Client: The site includes a tryptophan near the target's C-terminus, beside a strand and several helices. The target is a VapC toxin family PIN domain ribonuclease from unclassified Comamonadaceae.

Target sequence: MSLVTFGELRYGAEKSQQRTKALEALDHLRGLIPVIPADSAVAESYGTVRVHLERAGTPIGNNDLWIAAHALALNLTLISNSTREFERVPRLKLDNWVD

Starting minibinder: QKYPPALFDLGGPVDWDDPDSIKRAVNFLIAIAIRALGLNPEDIDYDKIKTFEDAVQWLKDNGLYDEFLDFVKNSSYYLQ

Structure prediction before any mutation:
């Protein structure tokens, strides 16, 4: 998973009424789907995609933009259970595996 | 068949106080396992897999845990 995806999951765990239990559950998840680090290539893709979406008048959420940039920079297919906003991103390989 | 190298996204924050939010995230994990391991969705008892602890135990009980980790690792070059 992207480090941005993990950041969103960690935010949910930190705000939980059962924080310790939520963090334990998150540890199980990250043991199954490891966190993928980002380097400066992700930031370069972020800038390029952001300008494109602004010029097209089709902005997406900032965290989704970072996630899309992460997939683009690494030439990975983004497998997401929420694809609506990602469909706006040019050249992004995108799929949803939830039926 | 092999699937393309992938970055997995759960579609936003999980509400860890909401069992339905957790179950949606667990169902995403099950979908990965189906594709990774060539499983038949009709053979899976989704109602018994409600937490990530259940998912880990389910993979282990079926002898699939190491194969699942190997699939995810090979789909992501940043764990090697």
């Amino acid at each position: 998973m992207s480090l941005v995806t993990f950041g969103e999951l960690r935010y949910g765990a930190e705000k939980s009424q059962q924080r310790t239990k939520a963090l334990e559950a998150l540890d199980h998840l990250r043991g199954l789907i490891p966190v993928i680090p980002a380097d400066s290539a992700v930031a370069e893709s972020y800038g390029t995609v952001r300008v494109h979406l602004e010029r097209a008048g089709t902005p997406i959420g900032n965290n989704d933009l970072w996630i899309a940039a992460h997939a683009l920079a690494l030439n990975l297919t983004l497998i997401s259970n929420s694809t609506r906003e990602f469909e706006r991103v040019p050249r992004l390989k995108l799929d949803n595996w939830v039926d | 068949q092999k699937y393309p190298p992938a970055l997995f996204d759960l579609g936003g924050p999980v509400d860890w106080d909401d069992p339905d939010s957790i179950k949606r995230a667990v169902n995403f994990l099950i979908a990965i396992a189906i594709r990774a391991l060539g499983l038949n969705p009709e053979d899976i008892d989704y109602d018994k897999i409600k937490t990530f602890e259940d998912a880990v135990q389910w993979l282990k009980d079926n002898g699939l845990y190491d194969e699942f980790l190997d699939f995810v690792k090979n789909s992501s070059y940043y764990l090697q």

Consultant: That tryptophan is the target's W97. Every structure and binding effect here is computed, and however plausible, none is measured. Substitutions are all in the binder, and each step is compared with the parent, the best design so far.

Client: L7Q+F68R: good idea or bad idea for binding?

Consultant: Bad idea; predicted binding drops. The binder's strand residue L7 fills a largely hydrophobic pocket including target I36, A71, L76 and L78. Glutamine stays there and adds backbone hydrogen bonds, while R68 keeps little of the phenylalanine's contact with target L32. Polar groups probably suit these greasy spots poorly, though either substitution could be responsible.

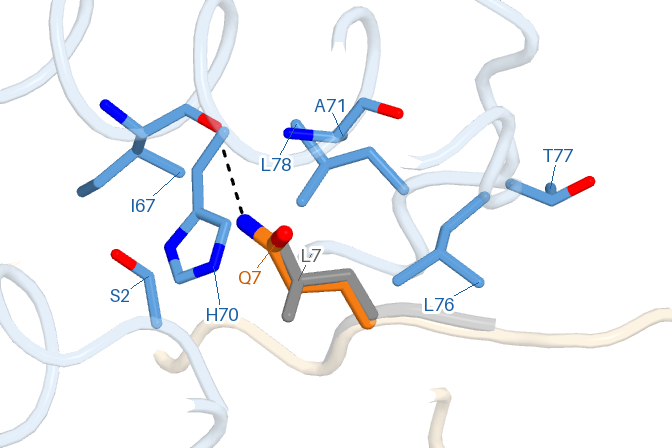
L7Q near target H70, A71, L76 and L78, with the old side chain gray, the new one orange and target residues blue. Dashes in these pictures mark polar contacts in a single prediction; a bond that most other predictions lack is treated as absent in the text.

Client: Would D17L+L29Q+F52M bind any differently from the parent?

Consultant: Yes, far more weakly by prediction, and without a reliable pose. The parent's loop residue D17 hydrogen-bonds to target S16 and Q17, which a leucine side chain cannot do. Its helical L29 and F52 cover target L32, I33 and L29. Several supports change together, so blame stays unassigned.

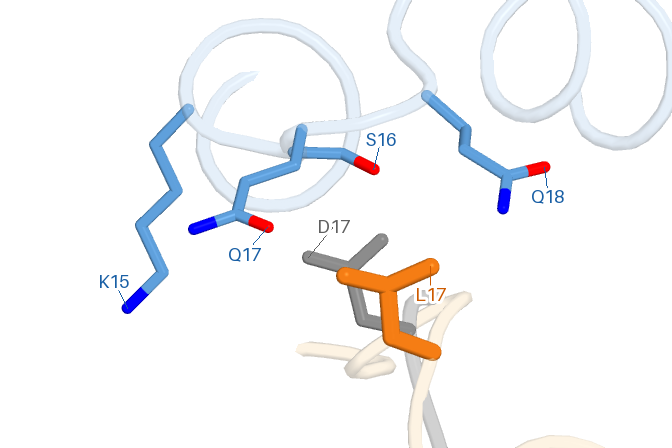
D17L beside target S16, Q17 and Q18.

Client: Does P13L+L79K weaken binding?

Consultant: No, it is predicted to strengthen it, and this becomes the parent. The binder's loop residues P13 and L79 touch target E8 and P34, respectively; neither replacement holds a steady contact. Binder W16, L29 and F52 gain hydrophobic contacts while D9 loses a backbone hydrogen bond, leaving the gain without a clear explanation.

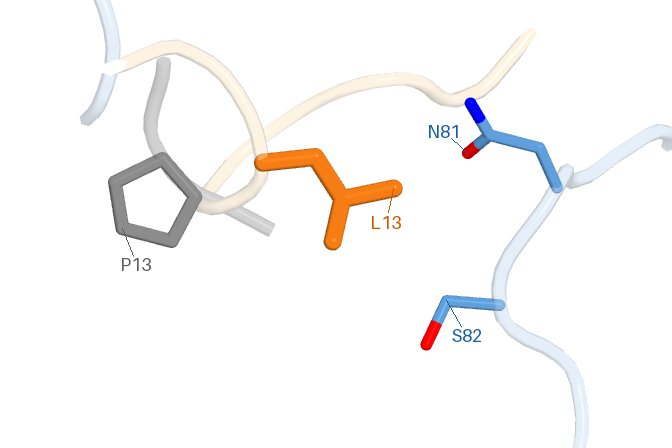
P13L near target N81 and S82, with the old binder overlaid on the new pose.

Client: Say what F8G+G12F+F28L does to the interaction.

Consultant: It greatly loosens the modelled interaction and changes the pose. The binder's F8 lies against target I33, I79 and W97, and its helical F28 against I79, S80, N81 and V98. G8 and the loop's F12 find no steady partner, and L28 meets target L29 instead. Losing both original rings plausibly undermines the interface.

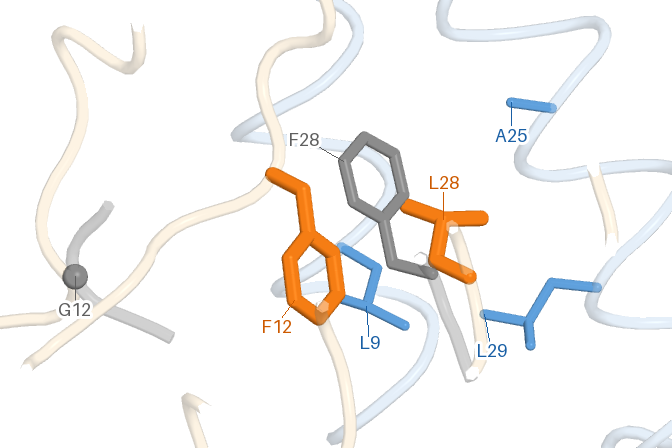
F28L and G12F with target L9, A25 and L29, the old binder overlaid on the new pose.

Client: L10V: good idea or bad?

Consultant: Neither, really. Predicted binding holds steady, and the parent stays. Valine keeps this loop position's contact with target L29 and adds I33, so a smaller hydrophobe seems sufficient.

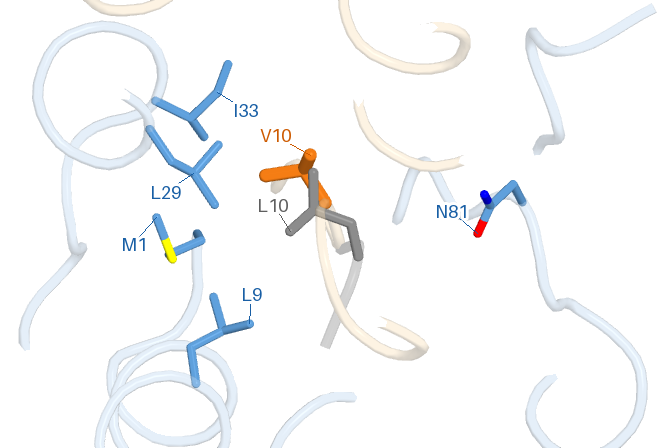
L10V among target L9, L29 and I33.

Client: Would V14I change binding?

Consultant: Yes, the prediction is weaker. Both side chains reach from the loop to target L9, but binder F28 loses touch with target S80 and N81. The extra bulk may shift the fit in this parent.

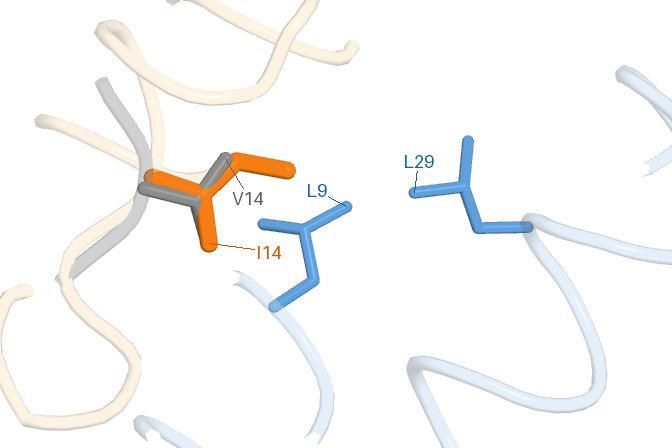
V14I beside target L9 and L29.

Client: Does F8L+D17P weaken binding?

Consultant: Yes, sharply, in the prediction. L8 keeps the phenylalanine's partners, but P17 trades the hydrogen bonds to target S16 and Q17 for contact with Q18 and A22. Neighbouring binder W16 loses its hydrogen bond to target L9. Proline may distort the loop, although its effect isn't isolated.

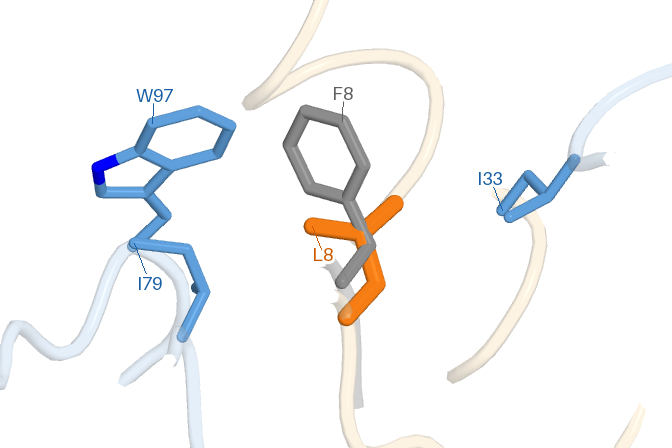
F8L against target I33, I79 and W97.

Client: What does F68R+Y78F do to the interaction?

Consultant: It loosens it greatly, as modelled. Near the binder's end, Y78 only grazes target L74, whereas F78 rests on I36. R68 loses the helix's F68 contact with target L32. Arginine again seems ill suited beside that leucine, but F78 may contribute.

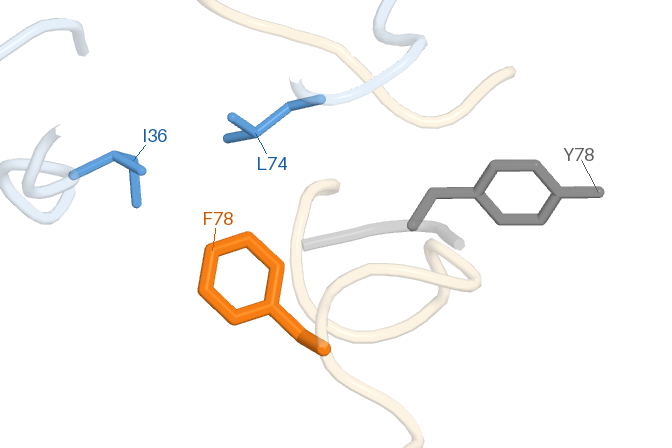
Y78F near target I36 and L74, with the old binder overlaid on the new pose.

Client: Is L7M+F68L a good idea?

Consultant: No, predicted affinity falls. M7 stays in the pocket but loses target M1. L68 only brushes target L32, which binder V56 also leaves, though L59 arrives. Both replacements are hydrophobic, so shape probably matters too.

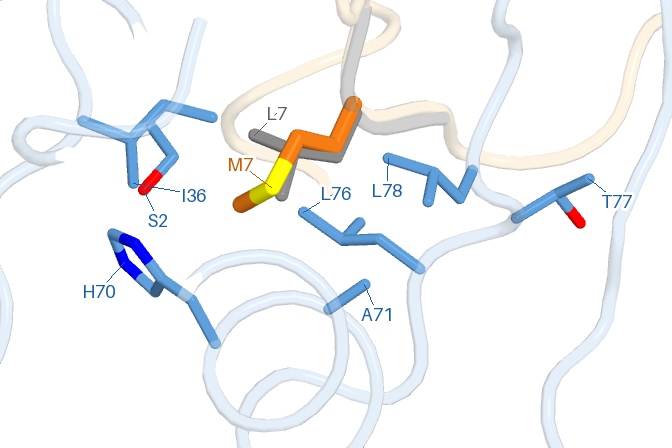
M7 from the L7M substitution among target I36, H70, A71, L76 and L78.

Client: Would S76Q bind differently from the parent?

Consultant: Yes, more strongly by prediction, making it the new parent. On the binder's third helix, serine simply touches target I36. Glutamine keeps that contact and hydrogen-bonds to the backbone of target M1 and P34. Its longer reach and amide likely explain the gain.

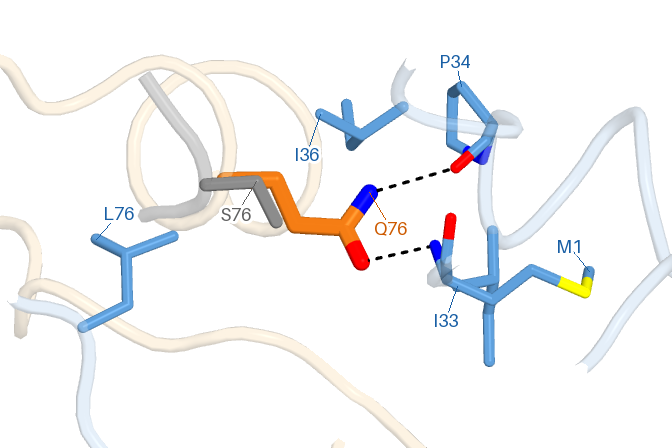
S76Q beside target M1, P34 and I36.

Client: Does V56I weaken binding?

Consultant: No, predicted binding looks unaffected, so it isn't kept. On the second helix, isoleucine retains target L32 and adds H28, but binder Y65 loses L32, perhaps an even trade.

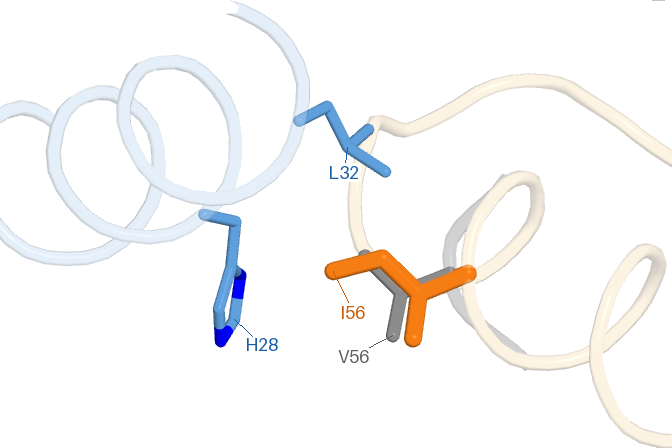
V56I beside target H28 and L32.

Client: Say what F8Y+L29I does to the interaction.

Consultant: It loosens the predicted interaction. Y8 keeps the same hydrophobic neighbours, while I29 retains target I33 but loses L29 and L32. Either the added hydroxyl or the thinner coverage of that target helix could be costly.

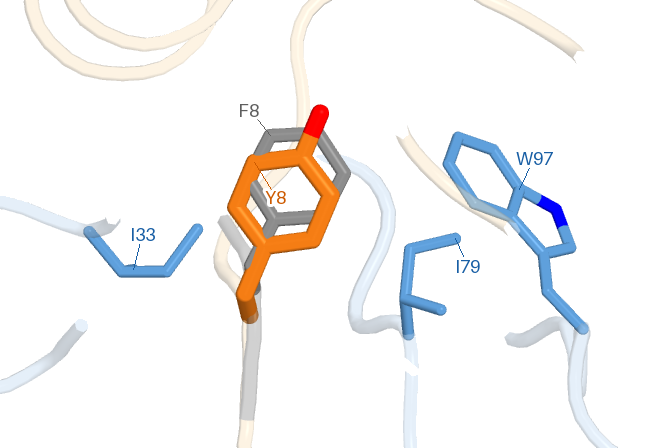
F8Y against target I33, I79 and W97.

Client: R24M+L29F+R35W: good or bad for binding?

Consultant: Bad; predicted binding drops steeply. M24 loses the arginine's faint contact with target N81, and W35 lies against target W97 as R35 does. F29 keeps only target L32, giving up L29 and I33. Leucine may fit best there, but this step cannot separate the causes.

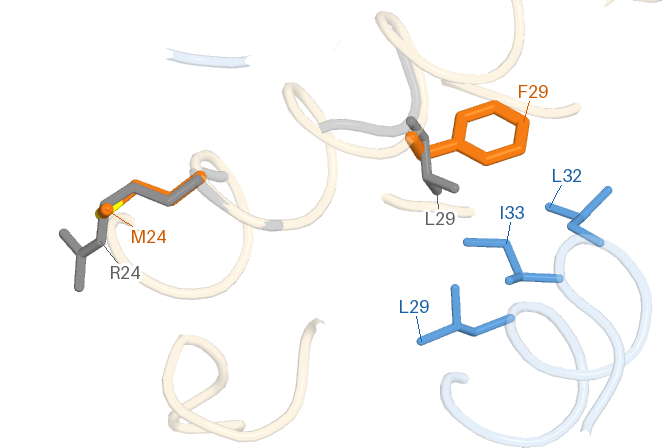
L29F and R24M with target L29, L32 and I33.

Client: Would L7F bind any differently?

Consultant: No, essentially the same in the prediction, and the parent stands. Phenylalanine keeps leucine's pocket contacts and strand pairing, and also reaches target L74. The pocket apparently accepts a ring without rewarding it.

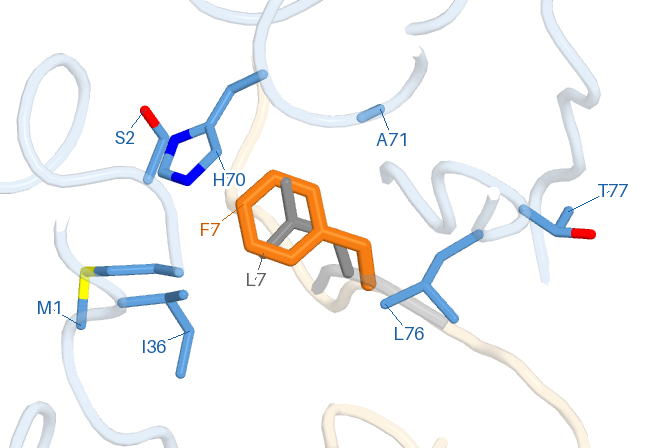
L7F among target M1, I36, H70, A71 and L76.

Client: Does W16K weaken binding?

Consultant: Yes, it is predicted to. The binder's loop tryptophan spreads across target L9, G12, A13, A22, A25 and L26, and hydrogen-bonds to L9's backbone. Lysine retains only G12. A slender, charged chain presumably cannot cover this broad nonpolar patch.

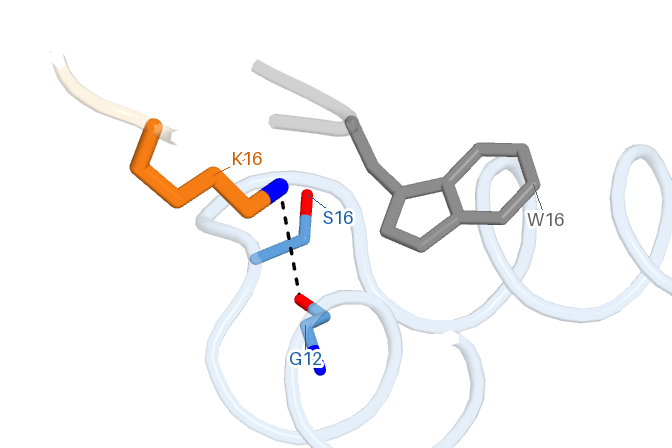
W16K near target G12 and S16, with the old binder overlaid on the new pose.

Client: What does L10V+L13N+V14I do to the interaction?

Consultant: It tightens the computed interaction and is kept. V10 and I14 still meet target L29 and L9, respectively, and position 13 still has no steady partner. Binder Y3, P5 and A6 gain contacts with target W97, L76 and I79. Alone in an earlier parent, L10V is neutral and V14I unfavorable, so context seems to matter, and no single substitution earns the credit.

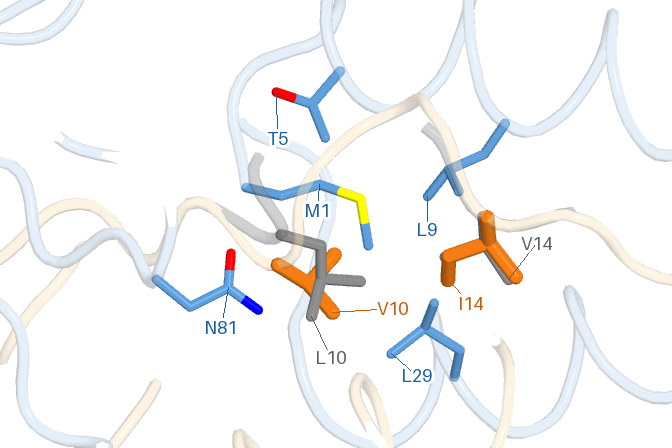
L10V and V14I near target L9, L29 and N81.

Client: Which design comes out best?

Consultant: That one, carrying L10V+P13N+V14I+S76Q+L79K relative to the start. It is predicted to bind far better, with a confidently modelled interface.

Final sequence: QKYPPALFDVGGNIDWDDPDSIKRAVNFLIAIAIRALGLNPEDIDYDKIKTFEDAVQWLKDNGLYDEFLDFVKNSQYYKQ

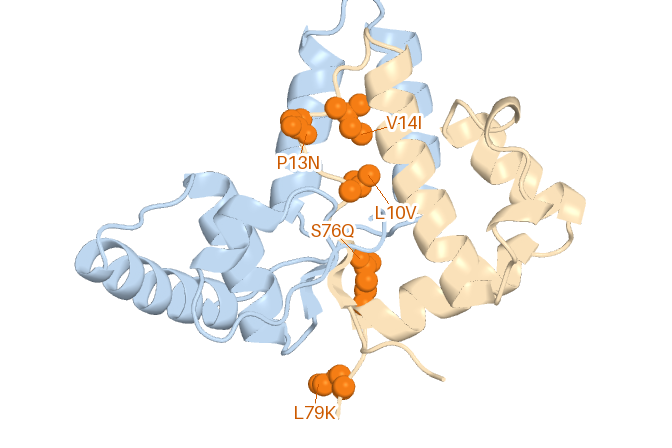
The final complex, with the target pale blue, the binder pale orange and side chains differing from the start as orange spheres.

Client: So what does this target want?

Consultant: The predictions favor a binder strand paired with target T77 and I79, with leucine or phenylalanine at position 7 filling the pocket. They favor tryptophan at 16 on the nonpolar helical patch, and glutamine at 76 reaching the target's backbone. Modest hydrophobes serve at 10 and 56.

Less certainly, because these change only in combinations, they favor keeping binder F8 against target W97, F28 against I79, D17 bonded to S16, and L29 and F68 over the target's L29–I33 stretch. The predictions argue against lysine at 16 and suggest caution with polar side chains at 7 and 68 or proline at 17, and an extra contact does not always raise predicted affinity.